# Antibody variants against a VapC45 PIN-like domain

The target is a VapC45 PIN like domain-containing protein.

Target sequence: MALNLKFLFDNNLSPHLAAGMAEFSKTDVRVAQVVHLRSRFAANTPDEIWLPALATEGGWSIISCDQFKKTTAERELVRRHGLCVFVLDKQWAGKPFWEMSANFVTWWPTILGVAELTSKAAYRVPYKRQGQKTLEQIRA

Starting antibody Fv, numbered sequentially along each chain: VH: QVQLQESGPGLVKPSETLSLTCTVSGFSLSKNHSHWVRQAPGKGLEWLGVILGDGILTYNTPFTSRLTISVDTSKNQFSLKLSSVTAADTAVYYCARSIGDYFAHWGQGTLVTVSS VL: EIVLTQSPDFQSVTPKEKVTITCRASQSVRSHLHWYQQKPDQSPKLLIKHASTLISGIPSRFSGSGSGTDFTLTINSLEAEDAATYYCQQFGPMPATFGQGTKLEIK

All structures and binding effects here are computed predictions, so experiments might show something different.

## 1. Heavy-chain H33→A / light-chain G92→S

These substitutions remove an imidazole from CDR-H1 and add a small polar side chain to CDR-L3. The parent, meaning the best design so far, cannot be placed reliably on the target, so its contacts are unknown. The sequence containing this pair is predicted to bind more loosely and is dropped. Its placement is also uncertain, leaving the result unexplained.

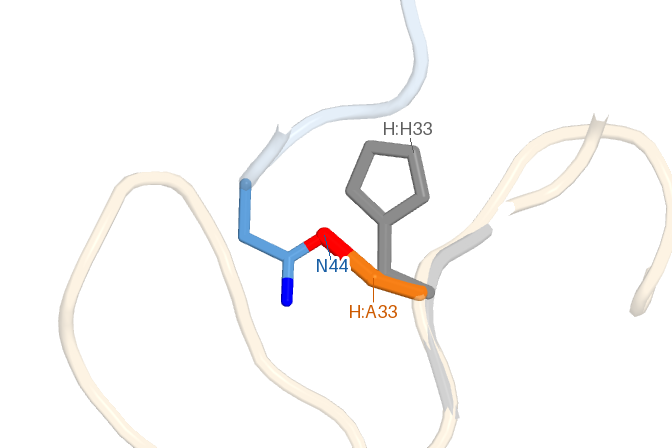
Heavy-chain H33→A and target N44, with the parent overlaid on the variant's pose (old side chain gray, new orange, target blue). Here and below, any dashes link polar atoms that lie close in one sampled model; a bond that most other predictions lack is treated as absent in the text.

## 2. Light-chain R30→S / G92→Y

CDR-L1 loses a positive charge and CDR-L3 gains an aromatic ring, with the old contacts again unknown. Modelled with the target, this variant seems a weaker binder, and the parent stays. No dependable binding geometry emerges to explain why.

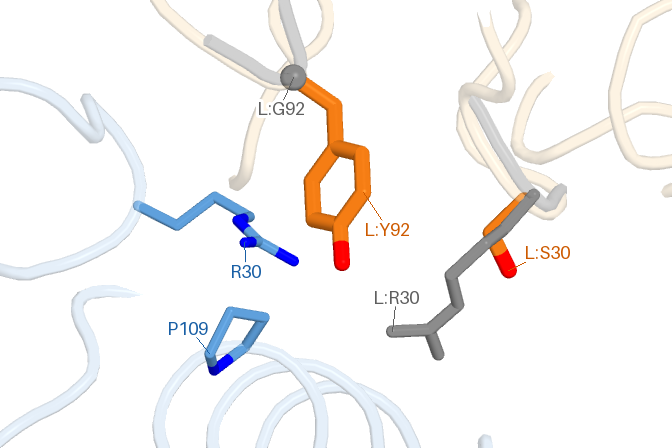
Light-chain R30→S / G92→Y and target R30 and P109, with the parent overlaid on the variant's pose.

## 3. Heavy-chain T58→L

A polar CDR-H2 threonine, its partners unknown, becomes leucine. The predicted complex is far tighter than the parent's, and the variant becomes the parent. The leucine grazes target V114, Y123, T134 and L135. A nonpolar side chain plausibly suits this largely hydrophobic patch, though such light contact hardly explains so large a gain.

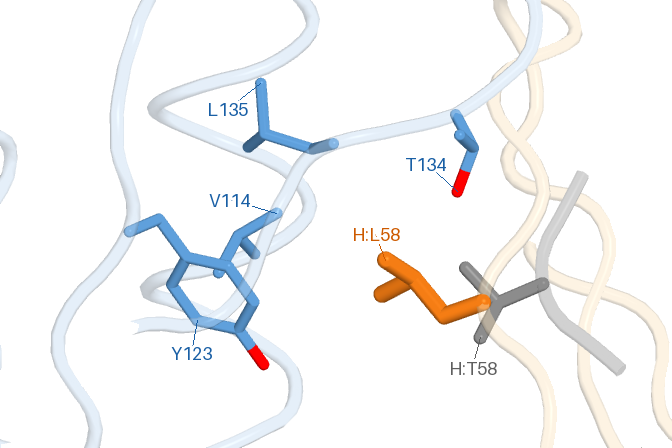
Heavy-chain T58→L with target V114, Y123, T134 and L135.

## 4. Light-chain R30→S / G92→Y

The pair from trial 2 returns on the new parent. Here light-chain R30 skims target A55, G58, G59, H81, G82 and S119, while light-chain G92 hydrogen-bonds, backbone to backbone, with target S119 and K120. The sequence containing both substitutions is predicted to bind more tightly and is carried forward.

The serine has no lasting contact, and the tyrosine rests against target S119 and K120. Heavy-chain H33 now meets target E116, and light-chain M94 gains a backbone hydrogen bond with target T118. The contrast with trial 2 suggests that the pair helps only once heavy-chain L58 has settled the binding arrangement.

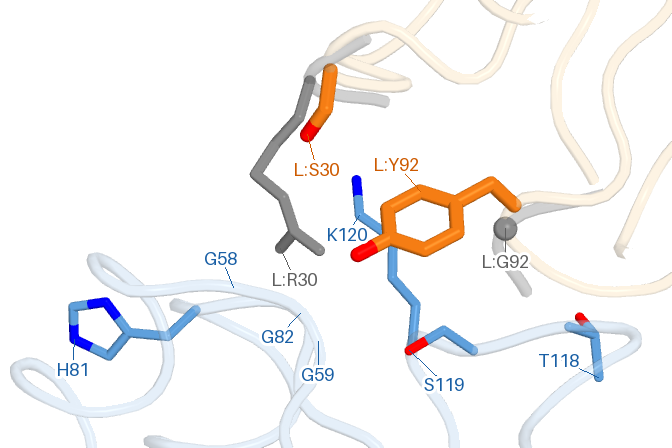
Light-chain R30→S / G92→Y with target G58, G59, H81, G82 and T118–K120.

## 5. Heavy-chain I99→T / G100→E

In CDR-H3, I99 has no persistent contact and G100 brushes target E116 and L117. The modelled variant seems about equal as a binder, so the parent stays. The glutamate lies against target L3, the threonine grazes target L3 and E116, and heavy-chain H33 gains contact with target L117. Added contacts evidently need not improve a prediction.

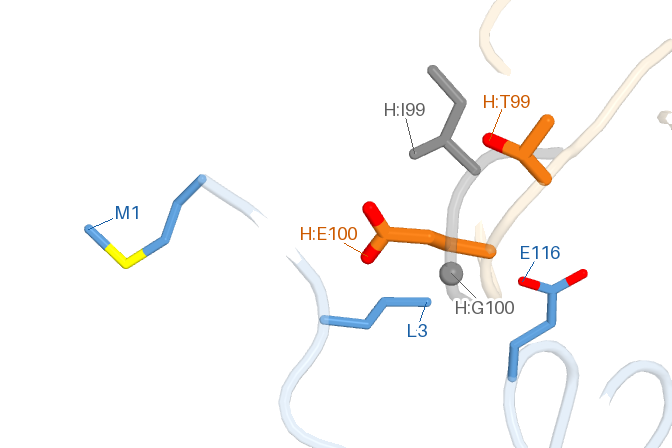
Heavy-chain I99→T / G100→E with target M1, L3 and E116.

## 6. Heavy-chain D54→Q / Y102→D

In CDR-H2, D54 sits against target T110, hydrogen-bonds to it, and forms a salt bridge and a backbone hydrogen bond with target R129. Y102, in CDR-H3, has no stable target partner. The predicted complex is far looser than the parent's, and the pair is dropped.

The glutamine touches target P109 and T110 without those polar bonds, and the new aspartate finds no partner. Heavy-chain H33 loses its packing with target E116, as do heavy-chain H35 and V50 with target L117. The missing salt bridge is a plausible cause, although the CDR-H3 change could act indirectly.

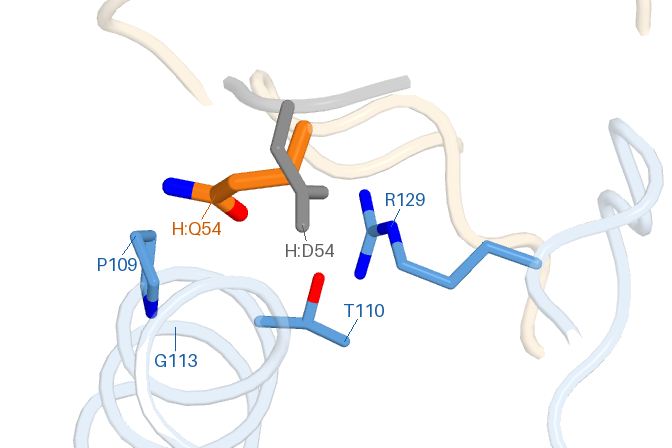
Heavy-chain D54→Q with target P109, T110, G113 and R129.

## 7. Heavy-chain D54→E / L58→Y

The aspartate bonded to target T110 and R129 lengthens by a methylene, and the leucine grazing target V114 and L135 becomes aromatic. This sequence is predicted to bind far more loosely and is set aside. It has no reliable placement. The charge is preserved, so the carboxylate's reach, the tyrosine's bulk or both may be responsible.

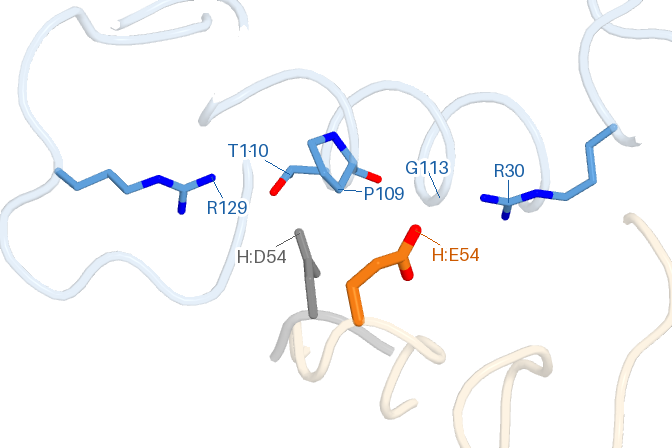
Heavy-chain D54→E with target R30, P109, T110, G113 and R129.

## 8. Heavy-chain G53→Y / light-chain F91→L

The CDR-H2 glycine makes no lasting contact. The CDR-L3 phenylalanine lies against target L117 and T118, with a backbone hydrogen bond to the latter. Modelled in complex, the variant seems a stronger binder and becomes the parent.

The tyrosine nestles against target R30, P109 and G113, hydrogen-bonding to the arginine and to the backbone of the other two. The leucine retains the target L117 contact and T118 bond. Heavy-chain H33 gains a bond to the target G113 backbone and contact with target L117, and heavy-chain L57 pairs backbones with target L135, while heavy-chain D54 loses its bond to the target T110 backbone. The tyrosine probably fills unused space, but neither substitution is tested alone.

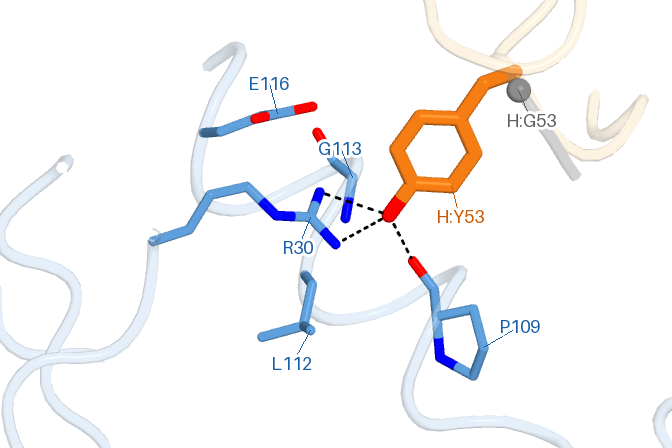
Heavy-chain G53→Y with target R30, P109, L112, G113 and E116.

## 9. Heavy-chain L52→A

This CDR-H2 leucine lightly touches target T110, V114 and L117. With alanine, the predicted complex is far looser, so the parent stays. The variant cannot be positioned with confidence. The leucine's sparse contacts do not explain the loss; it may support the loop's shape or shield the hydrophobic patch from water.

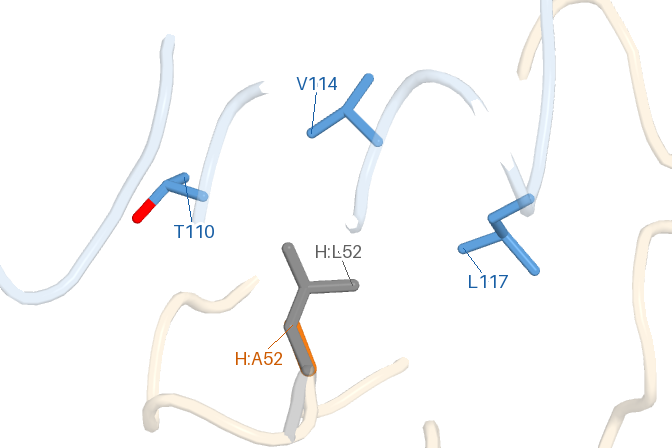
Heavy-chain L52→A, overlaid on the parent's pose, with target T110, V114 and L117.

## 10. Heavy-chain I56→W / D101→I

I56, in CDR-H2, fits among target T110, R129, Q132, K133 and T134, while D101, in CDR-H3, brushes target E116 and L117. The sequence containing both substitutions is predicted to bind far more loosely and is dropped.

The tryptophan reaches target W107 and L135 but leaves Q132, and the new isoleucine meets target L117. Heavy-chain L58 gains contact with target Y123, and heavy-chain D54 trades its backbone bond with target R129 for one to target T110. The large ring may displace CDR-H2, though removing the CDR-H3 charge could also matter.

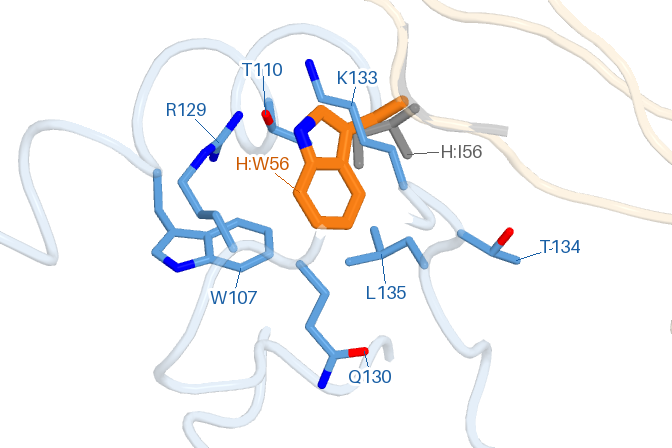
Heavy-chain I56→W with target W107, T110, R129, Q130 and K133–L135.

## 11. Heavy-chain L57→A

This CDR-H2 leucine pairs its backbone with those of target K133 and L135. The modelled alanine variant seems much the same as a binder, and leucine is retained. Alanine keeps the target K133 pairing and makes a backbone bond with target T134 in place of L135. The position appears to work through its main chain, which alanine also supplies.

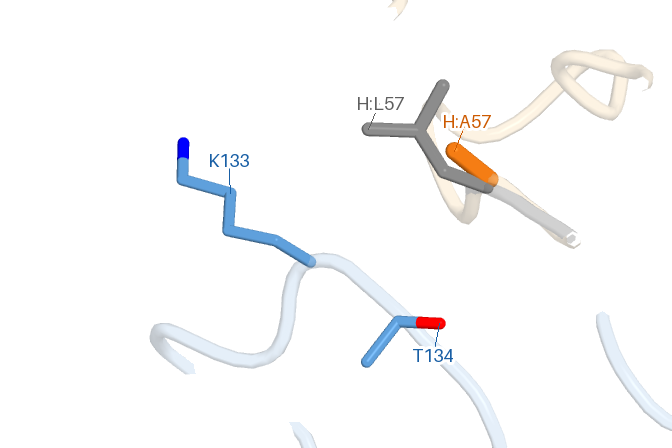
Heavy-chain L57→A with target K133 and T134.

## 12. Heavy-chain I56→E

The isoleucine lying among target T110, R129 and Q132–T134 becomes acidic. The complex is expected to be far looser than the parent's, and the substitution is dropped. No trustworthy pose results. Despite the nearby positive charges, this site seems to prefer nonpolar packing, perhaps because a carboxylate is costly to strip of water.

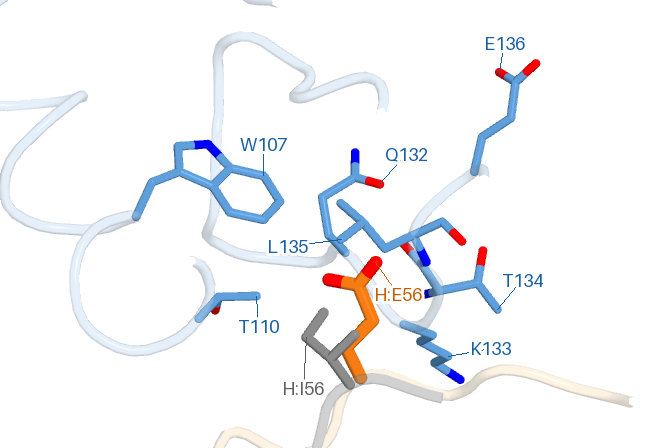
Heavy-chain I56→E, overlaid on the parent's pose, with target W107, T110 and Q132–E136.

## 13. Heavy-chain Y53→T / D54→E

The tyrosine engages target R30, P109 and G113, and the aspartate holds target T110 and R129. The sequence replacing both is predicted to bind far more loosely, so the parent stays. Its contacts are uncertain. Threonine probably cannot span the ring's site, and glutamate may misplace the charge, but their effects cannot be separated.

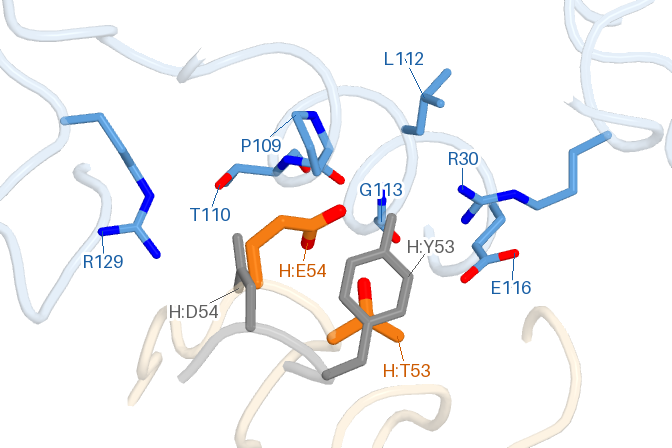
Heavy-chain Y53→T / D54→E, overlaid on the parent's pose, with target R30, P109, T110, G113 and R129.

## 14. Heavy-chain L57→F / D101→Y

Aromatic rings replace the leucine whose backbone pairs with target K133 and L135 and the aspartate skimming target E116 and L117. The modelled variant seems a far weaker binder and is set aside. Its placement is unresolved, so crowding or loss of the charge are only possible explanations.

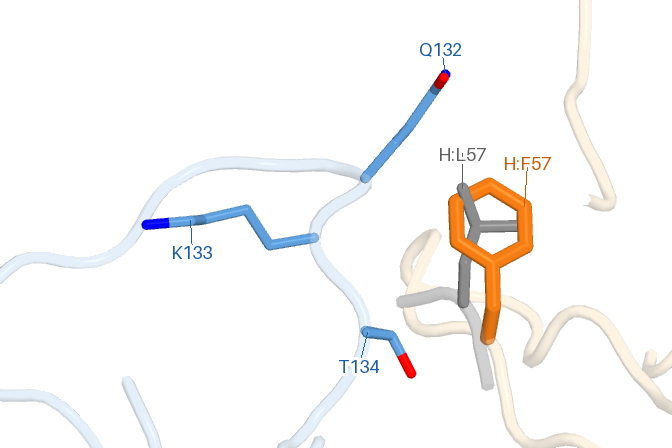
Heavy-chain L57→F with target Q132, K133 and T134.

## 15. Heavy-chain D54→G / light-chain S28→D

The aspartate bonds with target T110 and R129, and the CDR-L1 serine has a backbone hydrogen bond with target K120. The predicted complex is far looser than the parent's, and the pair is dropped. The new geometry is unreliable, but glycine cannot form a salt bridge. That loss could explain the result, though the light-chain change may contribute.

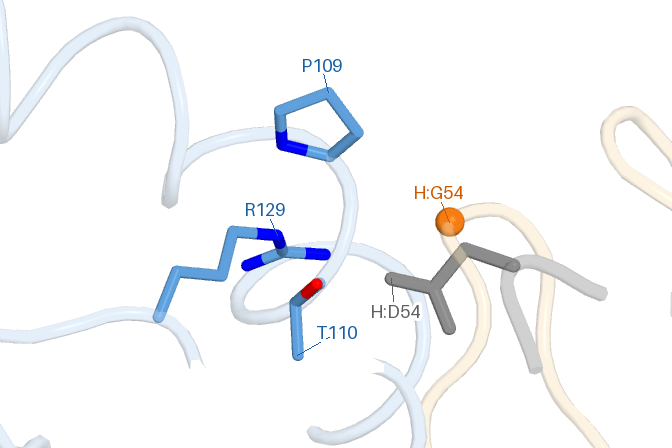
Heavy-chain D54→G with target P109, T110 and R129.

## 16. Heavy-chain L57→E / light-chain M94→Q

The leucine pairs backbones with target K133 and L135. The CDR-L3 methionine covers target L117 and T118 and makes backbone hydrogen bonds with target T118 and Q137. The sequence containing both substitutions is predicted to bind far more loosely, and the parent stays.

The glutamate lies against target K133 and makes backbone bonds with it and target T134. The glutamine bonds to target Y123 and the L117 backbone, but the methionine's packing disappears, as does that of heavy-chain H35 with target L117. Reduced cover of that leucine is a plausible cause, although tolerance of alanine at heavy-chain 57 does not establish tolerance of glutamate.

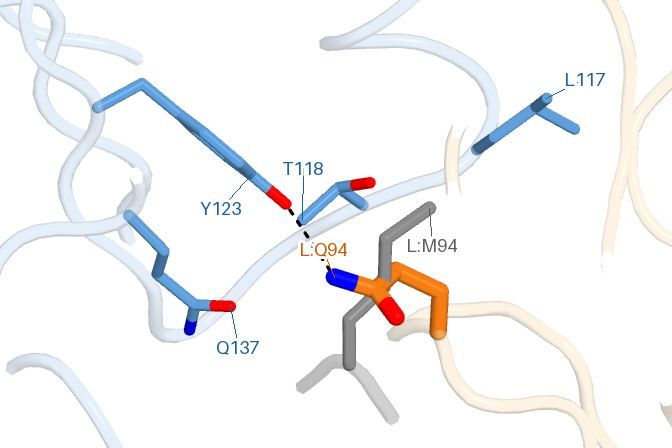
Light-chain M94→Q with target L117, T118, Y123 and Q137.

## The best design and what the target wants

The best design comes from trial 8 and is predicted to bind far more tightly than the start, with a confidently modelled interface. It carries heavy-chain G53→Y / T58→L and light-chain R30→S / F91→L / G92→Y.

Final sequence: VH: QVQLQESGPGLVKPSETLSLTCTVSGFSLSKNHSHWVRQAPGKGLEWLGVILYDGILLYNTPFTSRLTISVDTSKNQFSLKLSSVTAADTAVYYCARSIGDYFAHWGQGTLVTVSS VL: EIVLTQSPDFQSVTPKEKVTITCRASQSVSSHLHWYQQKPDQSPKLLIKHASTLISGIPSRFSGSGSGTDFTLTINSLEAEDAATYYCQQLYPMPATFGQGTKLEIK

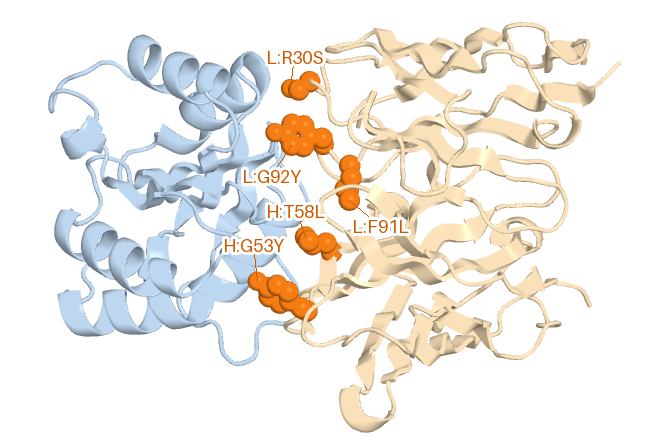
The final complex, with the target pale blue, the binder pale orange and side chains that differ from the start as orange spheres.

The predictions favor a binder that grips the target's helical surface from P109 to L117 and the loops nearby. In heavy-chain CDR-H2, that means an aromatic hydrogen-bonding residue at 53, a short acid at 54 facing target T110 and R129, and medium-sized aliphatic side chains at 52, 56 and 58. Heavy-chain 57 contributes backbone bonds and accepts leucine or alanine. They also favor surrounding target L117 with heavy-chain H33, H35 and V50 and light-chain L91 and M94, while light-chain Y92 and P93 rest against target K120.

The clearest things to avoid are alanine at heavy-chain 52, an acid at 56 and a return to threonine at 58, since each comparison isolates one position. Paired substitutions also argue, less directly, against replacing heavy-chain Y53, D54 or D101, placing aromatic rings at heavy-chain 56–58, or making light-chain 94 polar.